Biochemist: The target is a DUF2294 family protein from Actinomycetota, possibly one domain of it.

Target sequence: MPDRHHSSQQSIASEIAALYKSHYGRGPTSVAVHVVPGAVVCILEDVNSPTQASLLRYGAVDVADATHQRLQIGMADEMRSIVERAVGRPVRVYVPGFNAEDGATTDTFLLDPEEFPA

Starting binder sequence: SIKEFLKELMDKFANSGVLDYFDTVPLFILIQKDSPYYDPNMTDEELEEIAKPLVKEFQKKIEKLTGKKWKLNLDVYSDEFNRVVKIKIERIKN

Here is the predicted structure of the unmutated complex.
């Protein structure tokens, strides 16, 4: 039976949202966590900071995208650690995605292949 | 209002098409404690009761959109930054 408050997906959602809050000043309004063979995919909504929202109003979409991506690079080690702890498997690569105009972010974690027997 | 906020996010997820590709999704709706949707005088249990009928309408919507049957489990809790409305969405096999 799963723990109501402490499943691995719950830990991923909580800790990733906290990282965005810490680094961007604002967390997402929702996180959907998808676990598939070989990957964990997180879809986050509304992660734009007030600064990024202002940049979008001024038509500076490329600056908003670049700023977000640079911060994702800075969070990469923490992002990998969150998922590795939650799923008990090494993360081979972290692939962030961001669309500033929509405010949606994907955080994709490709996992090492499972060991025998699968 | 909190009801409108929750419904908007549930509708956004339902219209995303994600459930065409997954049989199980935990959706976490996050009410940031520094946002206008957070009421420090409301308990997690009170919000859970408010969310229940919204989750029932959400279930009807995703069943209509996907043509599949789904079991939804609702849990409301709080962490450091957010009050969380967790909806675990699981396909019921026919």
């Amino acid at each position: 039976m799963p723990d109501r408050h402490h499943s691995s997906q719950q830990s991923i959602a909580s800790e990733i949202a906290a990282l965005y809050k810490s680094h961007y000043g604002r967390g997402p309004t929702s996180v959907a966590v998808h676990v598939v063979p070989g990957a964990v995919v997180c879809i986050l909504e509304d992660v734009n900071s007030p600064t990024q929202a202002s940049l979008l109003r001024y038509g500076a979409v490329d600056v908003a995208d670049a700023t977000h991506q640079r911060l994702q690079i800075g969070m990469a080690d923490e992002m990998r650690s969150i998922v590795e702890r939650a799923v008990g498997r090494p993360v081979r690569v972290y692939v962030p995605g961001f669309n500033a105009e929509d405010g949606a972010t994907t955080d994709t974690f490709l996992l090492d292949p499972e060991e025998f027997p699968a | 209002s909190i009801k409108e906020f929750l419904k908007e996010l549930m509708d956004k997820f339902a219209n995303s098409g994600v459930l065409d590709y997954f049989d199980t999704v935990p959706l976490f709706i996050l009410i940031q404690k520094d946002s206008p949707y957070y009421d420090p005088n409301m308990t997690d249990e009170e919000l859970e009761e408010i969310a229940k009928p919204l989750v029932k309408e959400f279930q009807k919507k995703i069943e209509k959109l996907t043509g599949k049957k789904w079991k939804l489990n609702l849990d409301v809790y709080s962490d450091e930054f957010n009050r969380v409305v967790k909806i675990k969405i699981e396909r019921i096999k026919n």

Structural biologist: All the structures and outcomes here are predictions, and real binding may differ.

Biochemist: The first step changes the binder's Lys12 to Pro and Gln32 to Met. Lys12, in the first helix, forms salt bridges with target Glu45 and Asp46. Gln32, in the first strand, hydrogen-bonds to the backbone of target Gly27. What happens?

Structural biologist: The pair is predicted to be very harmful, and the variant cannot be placed reliably. Proline removes a charge and tends to break helices, while methionine lacks glutamine's amide, so either could be responsible.

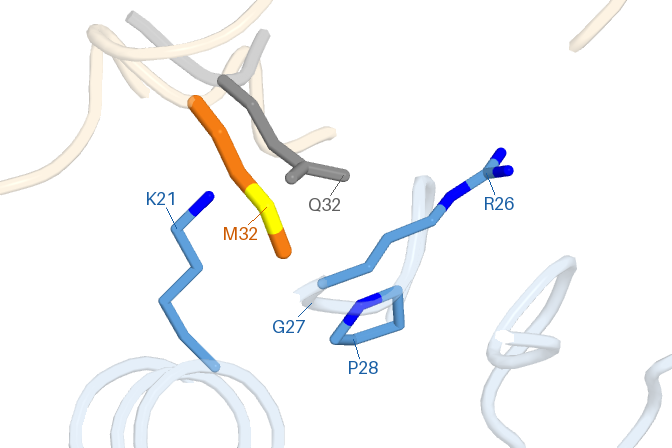
Gln32 to Met, overlaid on the earlier pose near target Lys21, Gly27 and Pro28, with the old side chain gray, the new one orange and target residues blue. The close-ups each come from a single predicted structure, whose polar contacts are dashed; the description keeps to bonds found in a majority of the models.

Biochemist: What about Phe28 to Val with Leu30 to Met, both in the first strand? Phe28 rests against target Gln9, Gln10, Ala13 and Val33, and Leu30 against Pro28 and Thr29. Their backbones pair with target Val31 and Thr29, respectively.

Structural biologist: A large predicted loss, with no dependable binding mode. Valine probably cannot fill the ring's space, though the more flexible methionine may contribute.

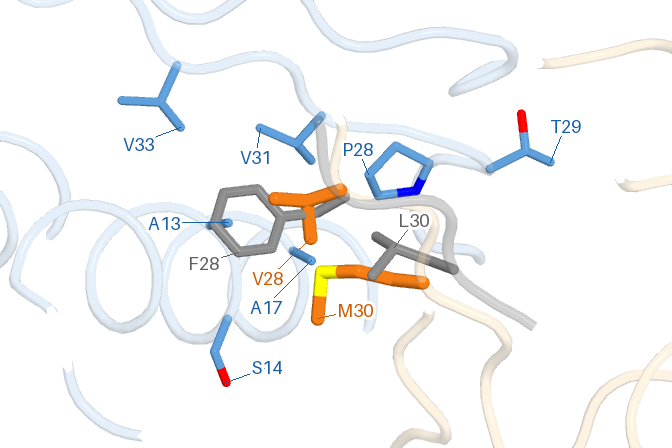
Phe28 to Val and Leu30 to Met, overlaid on the earlier pose near target Ala13, Thr29 and Val33.

Biochemist: Asp75, in the binder's second strand, has no lasting contact with the target. How does Asp75 to Arg fare?

Structural biologist: It is a poorer predicted binder, and its placement becomes uncertain. The contacts don't explain why this charge reversal matters.

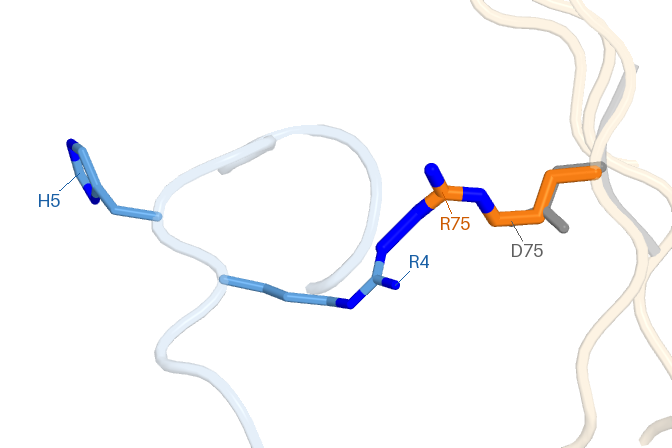
Asp75 to Arg, with target Arg4 and His5.

Biochemist: Next come Leu9 to Asn and Gln32 to Asp. Leu9, in the first helix, leans on target Thr29, and Gln32 still bonds to target Gly27.

Structural biologist: Together they are predicted to boost binding, and this becomes the running best. Asn9 hydrogen-bonds to target Thr29, while Asp32 trades the Gly27 contact for a salt bridge with target Lys21. Both look like good polar matches, but their shares can't be separated.

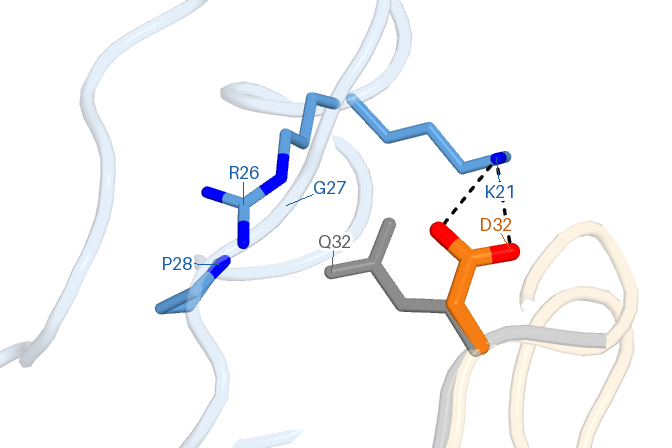
Gln32 to Asp, with target Lys21, Gly27 and Pro28.

Biochemist: On that design, how about Lys12 to His and Asp79 to Ala? Lys12 pairs with target Glu45, and Asp79, in a loop, hydrogen-bonds to target Ser14.

Structural biologist: That is predicted to be severely damaging, leaving no trustworthy pose. Histidine is shorter than lysine and mostly uncharged, and alanine's side chain cannot hydrogen-bond, so both polar links are probably compromised.

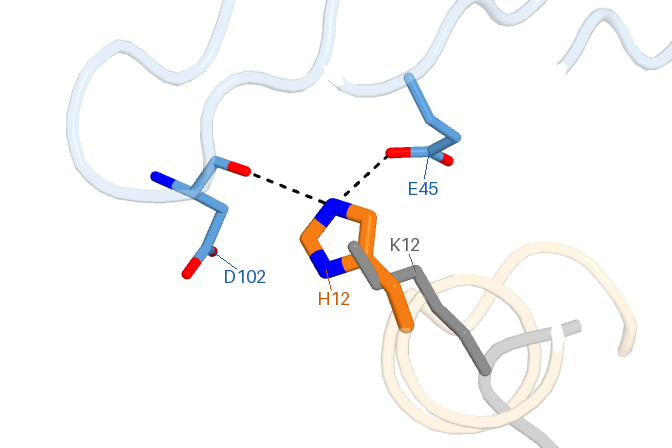
Lys12 to His, with target Glu45 and Asp102.

Biochemist: Now Phe22 to Ile and Val25 to Ile. Phe22, in a loop, touches target His34 and Val36, and Val25, in the first strand, touches that same histidine.

Structural biologist: A large predicted gain, and both substitutions are carried forward. Ile22 keeps only target His34, while Ile25 spreads across Ala32, Val33 and His34. Binder Pro26 loses a contact with target Val33. Ile25's extra carbon plausibly improves the fit along the target strand, though Ile22 may help too.

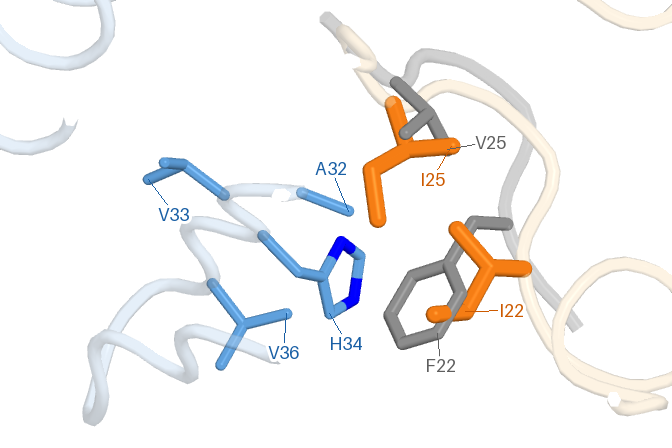
Val25 to Ile and Phe22 to Ile, with target Ala32, Val33, His34 and Val36.

Biochemist: What of Phe5 to Leu with Leu27 to Tyr? Phe5, in the first helix, lies against target Thr29. Leu27, in the first strand, only grazes target Ser30, Val31 and Ala32.

Structural biologist: They are predicted to diminish binding. Leu5 no longer holds target Thr29, while Tyr27 settles against Ser30. Leucine may lack the reach, or tyrosine may be awkwardly bulky beside the paired strands.

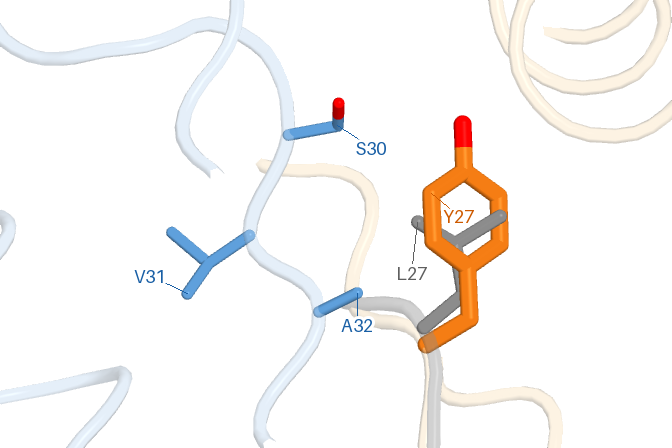
Leu27 to Tyr, with target Ser30, Val31 and Ala32.

Biochemist: Then two loop substitutions, Val18 to Tyr and Asp34 to Arg. Val18 brushes target Ile43, and Asp34 forms a salt bridge with target Lys21.

Structural biologist: This is a much poorer predicted binder. Tyr18 contacts target Ile43 more fully, and binder Asp75 picks up target Arg4 and His5. But Arg34 finds no partner, and binder Phe13 leaves target Ala32. Repulsion from Lys21 is a likely cause, possibly alongside crowding by the tyrosine.

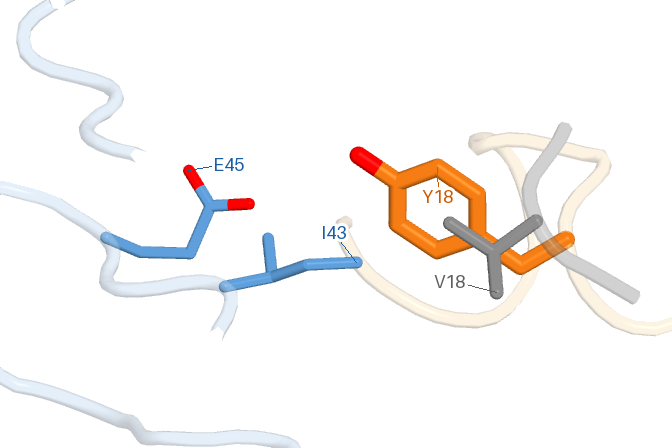
Val18 to Tyr, with target Ile43 and Glu45.

Biochemist: And Phe28 to Arg with Asp79 to Phe? Phe28 nestles among target Gln9, Gln10, Ala13, Val31 and Val33, while Asp79 bonds to target Ser14.

Structural biologist: The predicted loss is large, and no convincing complex emerges. Arginine would bring charge into a largely nonpolar site, and phenylalanine cannot replace the bond to serine. Either mismatch could be enough.

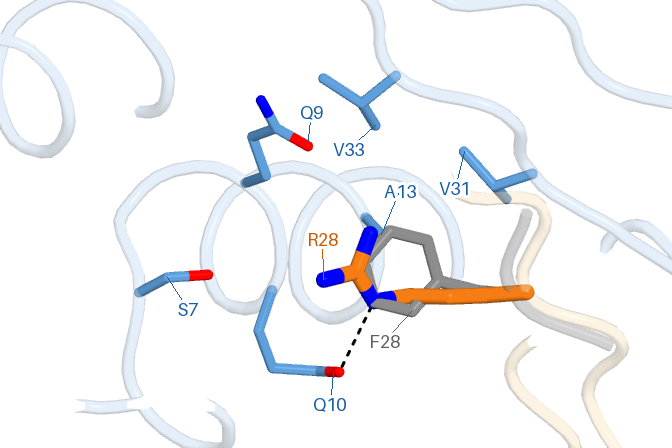
Phe28 to Arg, with target Gln9, Gln10, Ala13, Val31 and Val33.

Biochemist: Suppose we change Asn9 to Leu and Leu30 to Trp. Asn9 hydrogen-bonds to target Thr29, and Leu30 sits against target Pro28 and Thr29.

Structural biologist: That is predicted to be very harmful, and the docking is unresolved. The starting binder accommodates Leu9, so I suspect tryptophan is too large here, though losing the asparagine's bond could add to it.

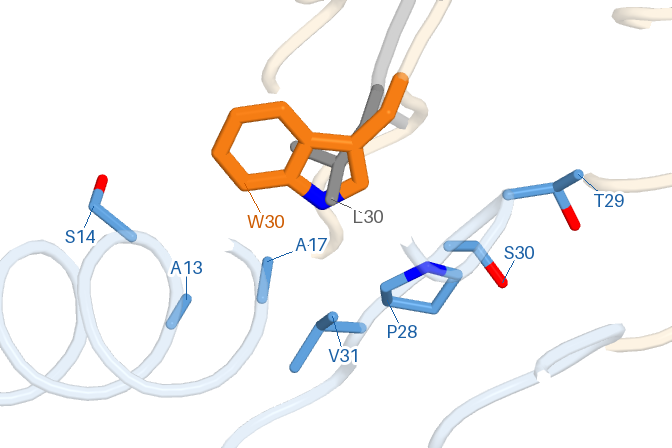
Leu30 to Trp, with target Ala17, Pro28 and Thr29.

Biochemist: What does Asp32 to Gly do alone? The aspartate pairs with target Lys21.

Structural biologist: It is predicted to diminish binding. Gly32 makes no persistent contact, although binder Pro26 regains target Val33. This single substitution supports a role for the salt bridge, though glycine may also loosen the strand.

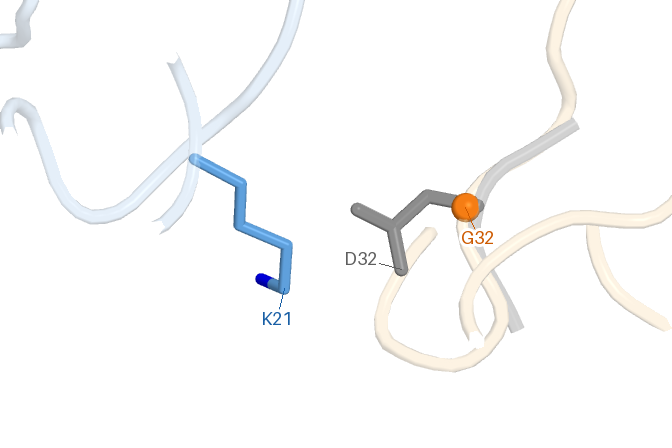
Asp32 to Gly, with target Lys21.

Biochemist: Consider Lys12 to Arg and Ile25 to Val. Lys12 lies against target Glu45, and Ile25 spans target Ala32, Val33 and His34.

Structural biologist: The result is a poorer predicted binder. Arg12 forms a salt bridge with target Glu45 and a hydrogen bond to Thr29, but Val25 retains only Ala32. The reduced packing at 25 seems the likelier cause.

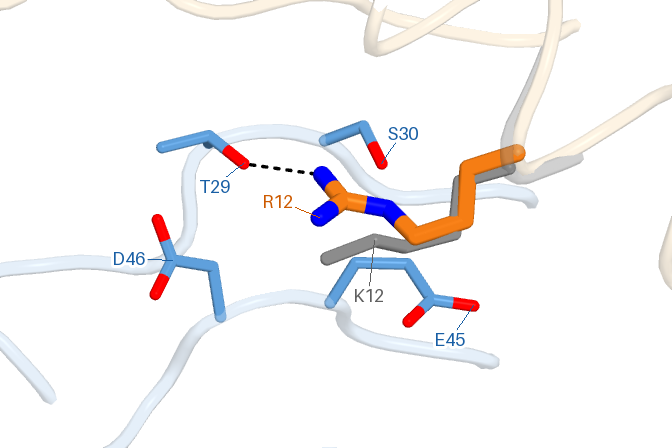
Lys12 to Arg, with target Thr29, Glu45 and Asp46.

Biochemist: How about Phe13 to Leu and Leu30 to Ile? Phe13, in the first helix, touches target Ala32, and Leu30 touches target Pro28 and Thr29.

Structural biologist: They are predicted to be highly damaging. Leu13 scarcely reaches target Ala32. Ile30 keeps its backbone bond to Thr29 but exchanges Pro28 for Ala17, and binder Asn9 adds contacts with target Thr29 and Ser30. Side-chain shape probably matters at one or both positions, since both stay hydrophobic.

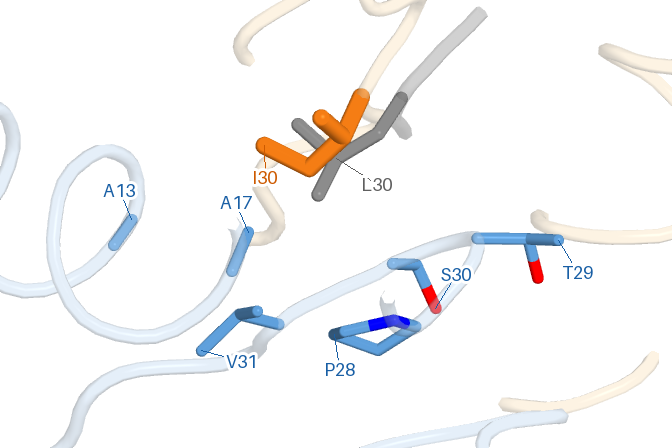
Leu30 to Ile, with target Ala17, Pro28 and Thr29.

Biochemist: Now Lys12 to Arg comes with Lys86 to Arg. Lys12 meets target Glu45, and Lys86, in the third strand, touches target His6.

Structural biologist: This pair is predicted to be harmless, with no real gain, so the running best stands. Arg12 again engages target Glu45 and Thr29, and Arg86 hydrogen-bonds to target Gln10. Keeping long, positive side chains seems sufficient, which strengthens the suspicion that Val25 causes the earlier loss.

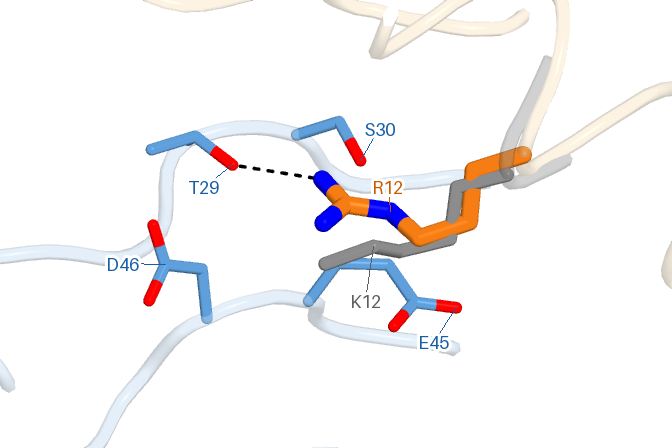
Lys12 to Arg, with target Thr29, Ser30 and Glu45.

Biochemist: What if Lys86 to Arg accompanies Phe5 to Arg? The old residues touch target His6 and Thr29, respectively.

Structural biologist: Predicted binding is essentially unchanged, and neither is kept. Arg5 still lies against target Thr29, and Arg86 again bonds to Gln10. Position 5 may need reach more than an aromatic ring.

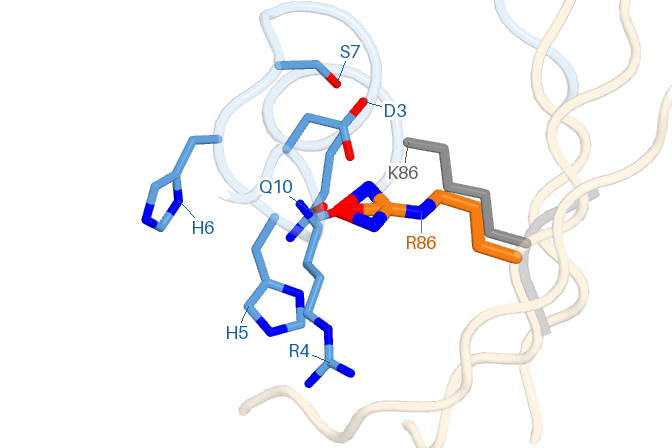
Lys86 to Arg, with target His6, Ser7 and Gln10.

Biochemist: Take Pro26 to Gly with Asp79 to Leu. Pro26, in the first strand, touches target Gln9 and pairs its backbone with target Val33. Asp79 bonds to target Ser14.

Structural biologist: That is predicted to diminish binding sharply. Gly26 keeps the backbone bond but loses target Gln9, and Leu79 only skims Ser14. Binder Phe81 slips off target Ala18, while binder Thr24 gains a backbone hydrogen bond with target His34. A floppier strand and the missing bond to serine are both plausible causes.

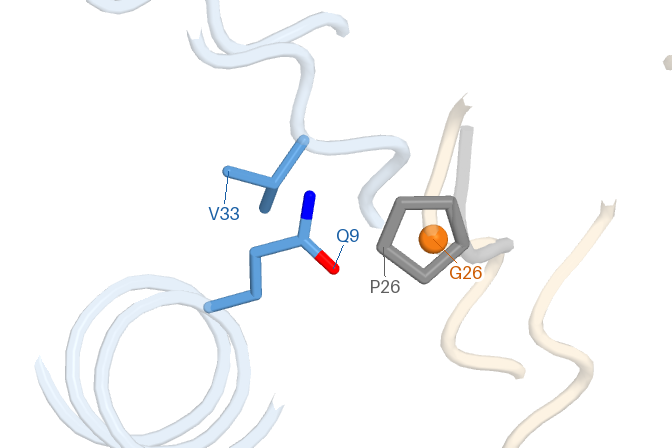
Pro26 to Gly, with target Gln9 and Val33.

Biochemist: And Val18 to Leu with Asp34 to Glu? Val18 lightly touches target Ile43, and Asp34 pairs with target Lys21.

Structural biologist: They are predicted to be tolerated, without benefit, and aren't carried forward. Leu18 rests on target Ile43, Glu34 preserves the salt bridge, and binder Pro26 regains target Val33. Charge appears to matter more than length at 34.

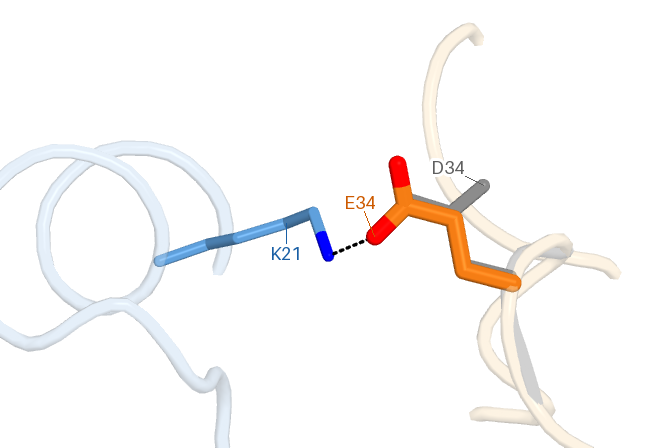
Asp34 to Glu, with target Lys21.

Biochemist: What about Pro26 to Thr alone? The proline sits against target Gln9, with a backbone bond to target Val33.

Structural biologist: It is predicted to be advantageous and becomes the running best. Thr26 keeps the backbone bond and hydrogen-bonds to target Gln9. Binder Thr24 gains a backbone hydrogen bond with target His34, and binder Lys86 now rests against target Gln10. Threonine suits strands and offers a hydroxyl, which probably explains the gain.

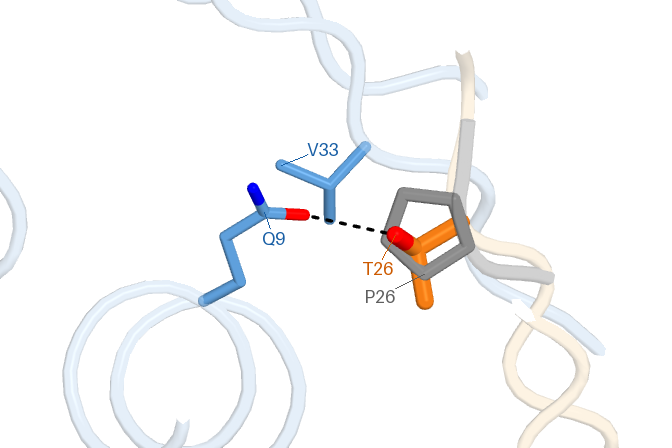
Pro26 to Thr, with target Gln9 and Val33.

Biochemist: Which design is best overall?

Structural biologist: That one, a much better predicted binder than the start, with a confidently modelled interface. It carries Leu9 to Asn, Phe22 to Ile, Val25 to Ile, Pro26 to Thr and Gln32 to Asp.

Final sequence: SIKEFLKENMDKFANSGVLDYIDTITLFILIDKDSPYYDPNMTDEELEEIAKPLVKEFQKKIEKLTGKKWKLNLDVYSDEFNRVVKIKIERIKN

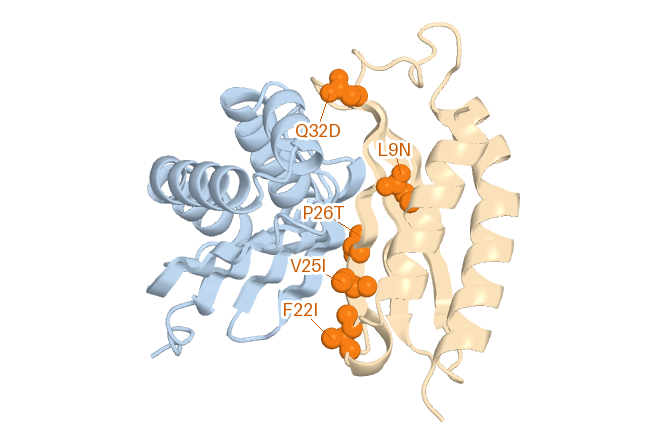
The final complex, with the target pale blue, the binder pale orange and side chains that differ from the start as orange spheres.

Biochemist: So what does this target want from a binder?

Structural biologist: The predictions favor a strand that pairs with the target's, through binder positions 26, 28 and 30 to target Val33, Val31 and Thr29. Along it they favor isoleucine at 25, threonine at 26 for target Gln9, phenylalanine at 28 and leucine at 30. Binder Ile22 and Phe13 add packing against target His34 and Ala32.

Around that, they favor acidic residues at 32 and 34 for target Lys21, lysine or arginine at 12 for Glu45 and at 86 for Gln10, and aspartate at 79 for Ser14. Asparagine at 9 and a long side chain at 5 suit target Thr29.

They disfavor glycine in the pairing strand, proline in the first helix, arginine at 34 or 75, nonpolar residues at 79, and reshaping 28 or 30. Most of these preferences are inferred from paired substitutions, so the firmest are for threonine over proline at 26 and for keeping aspartate at 32 and 75.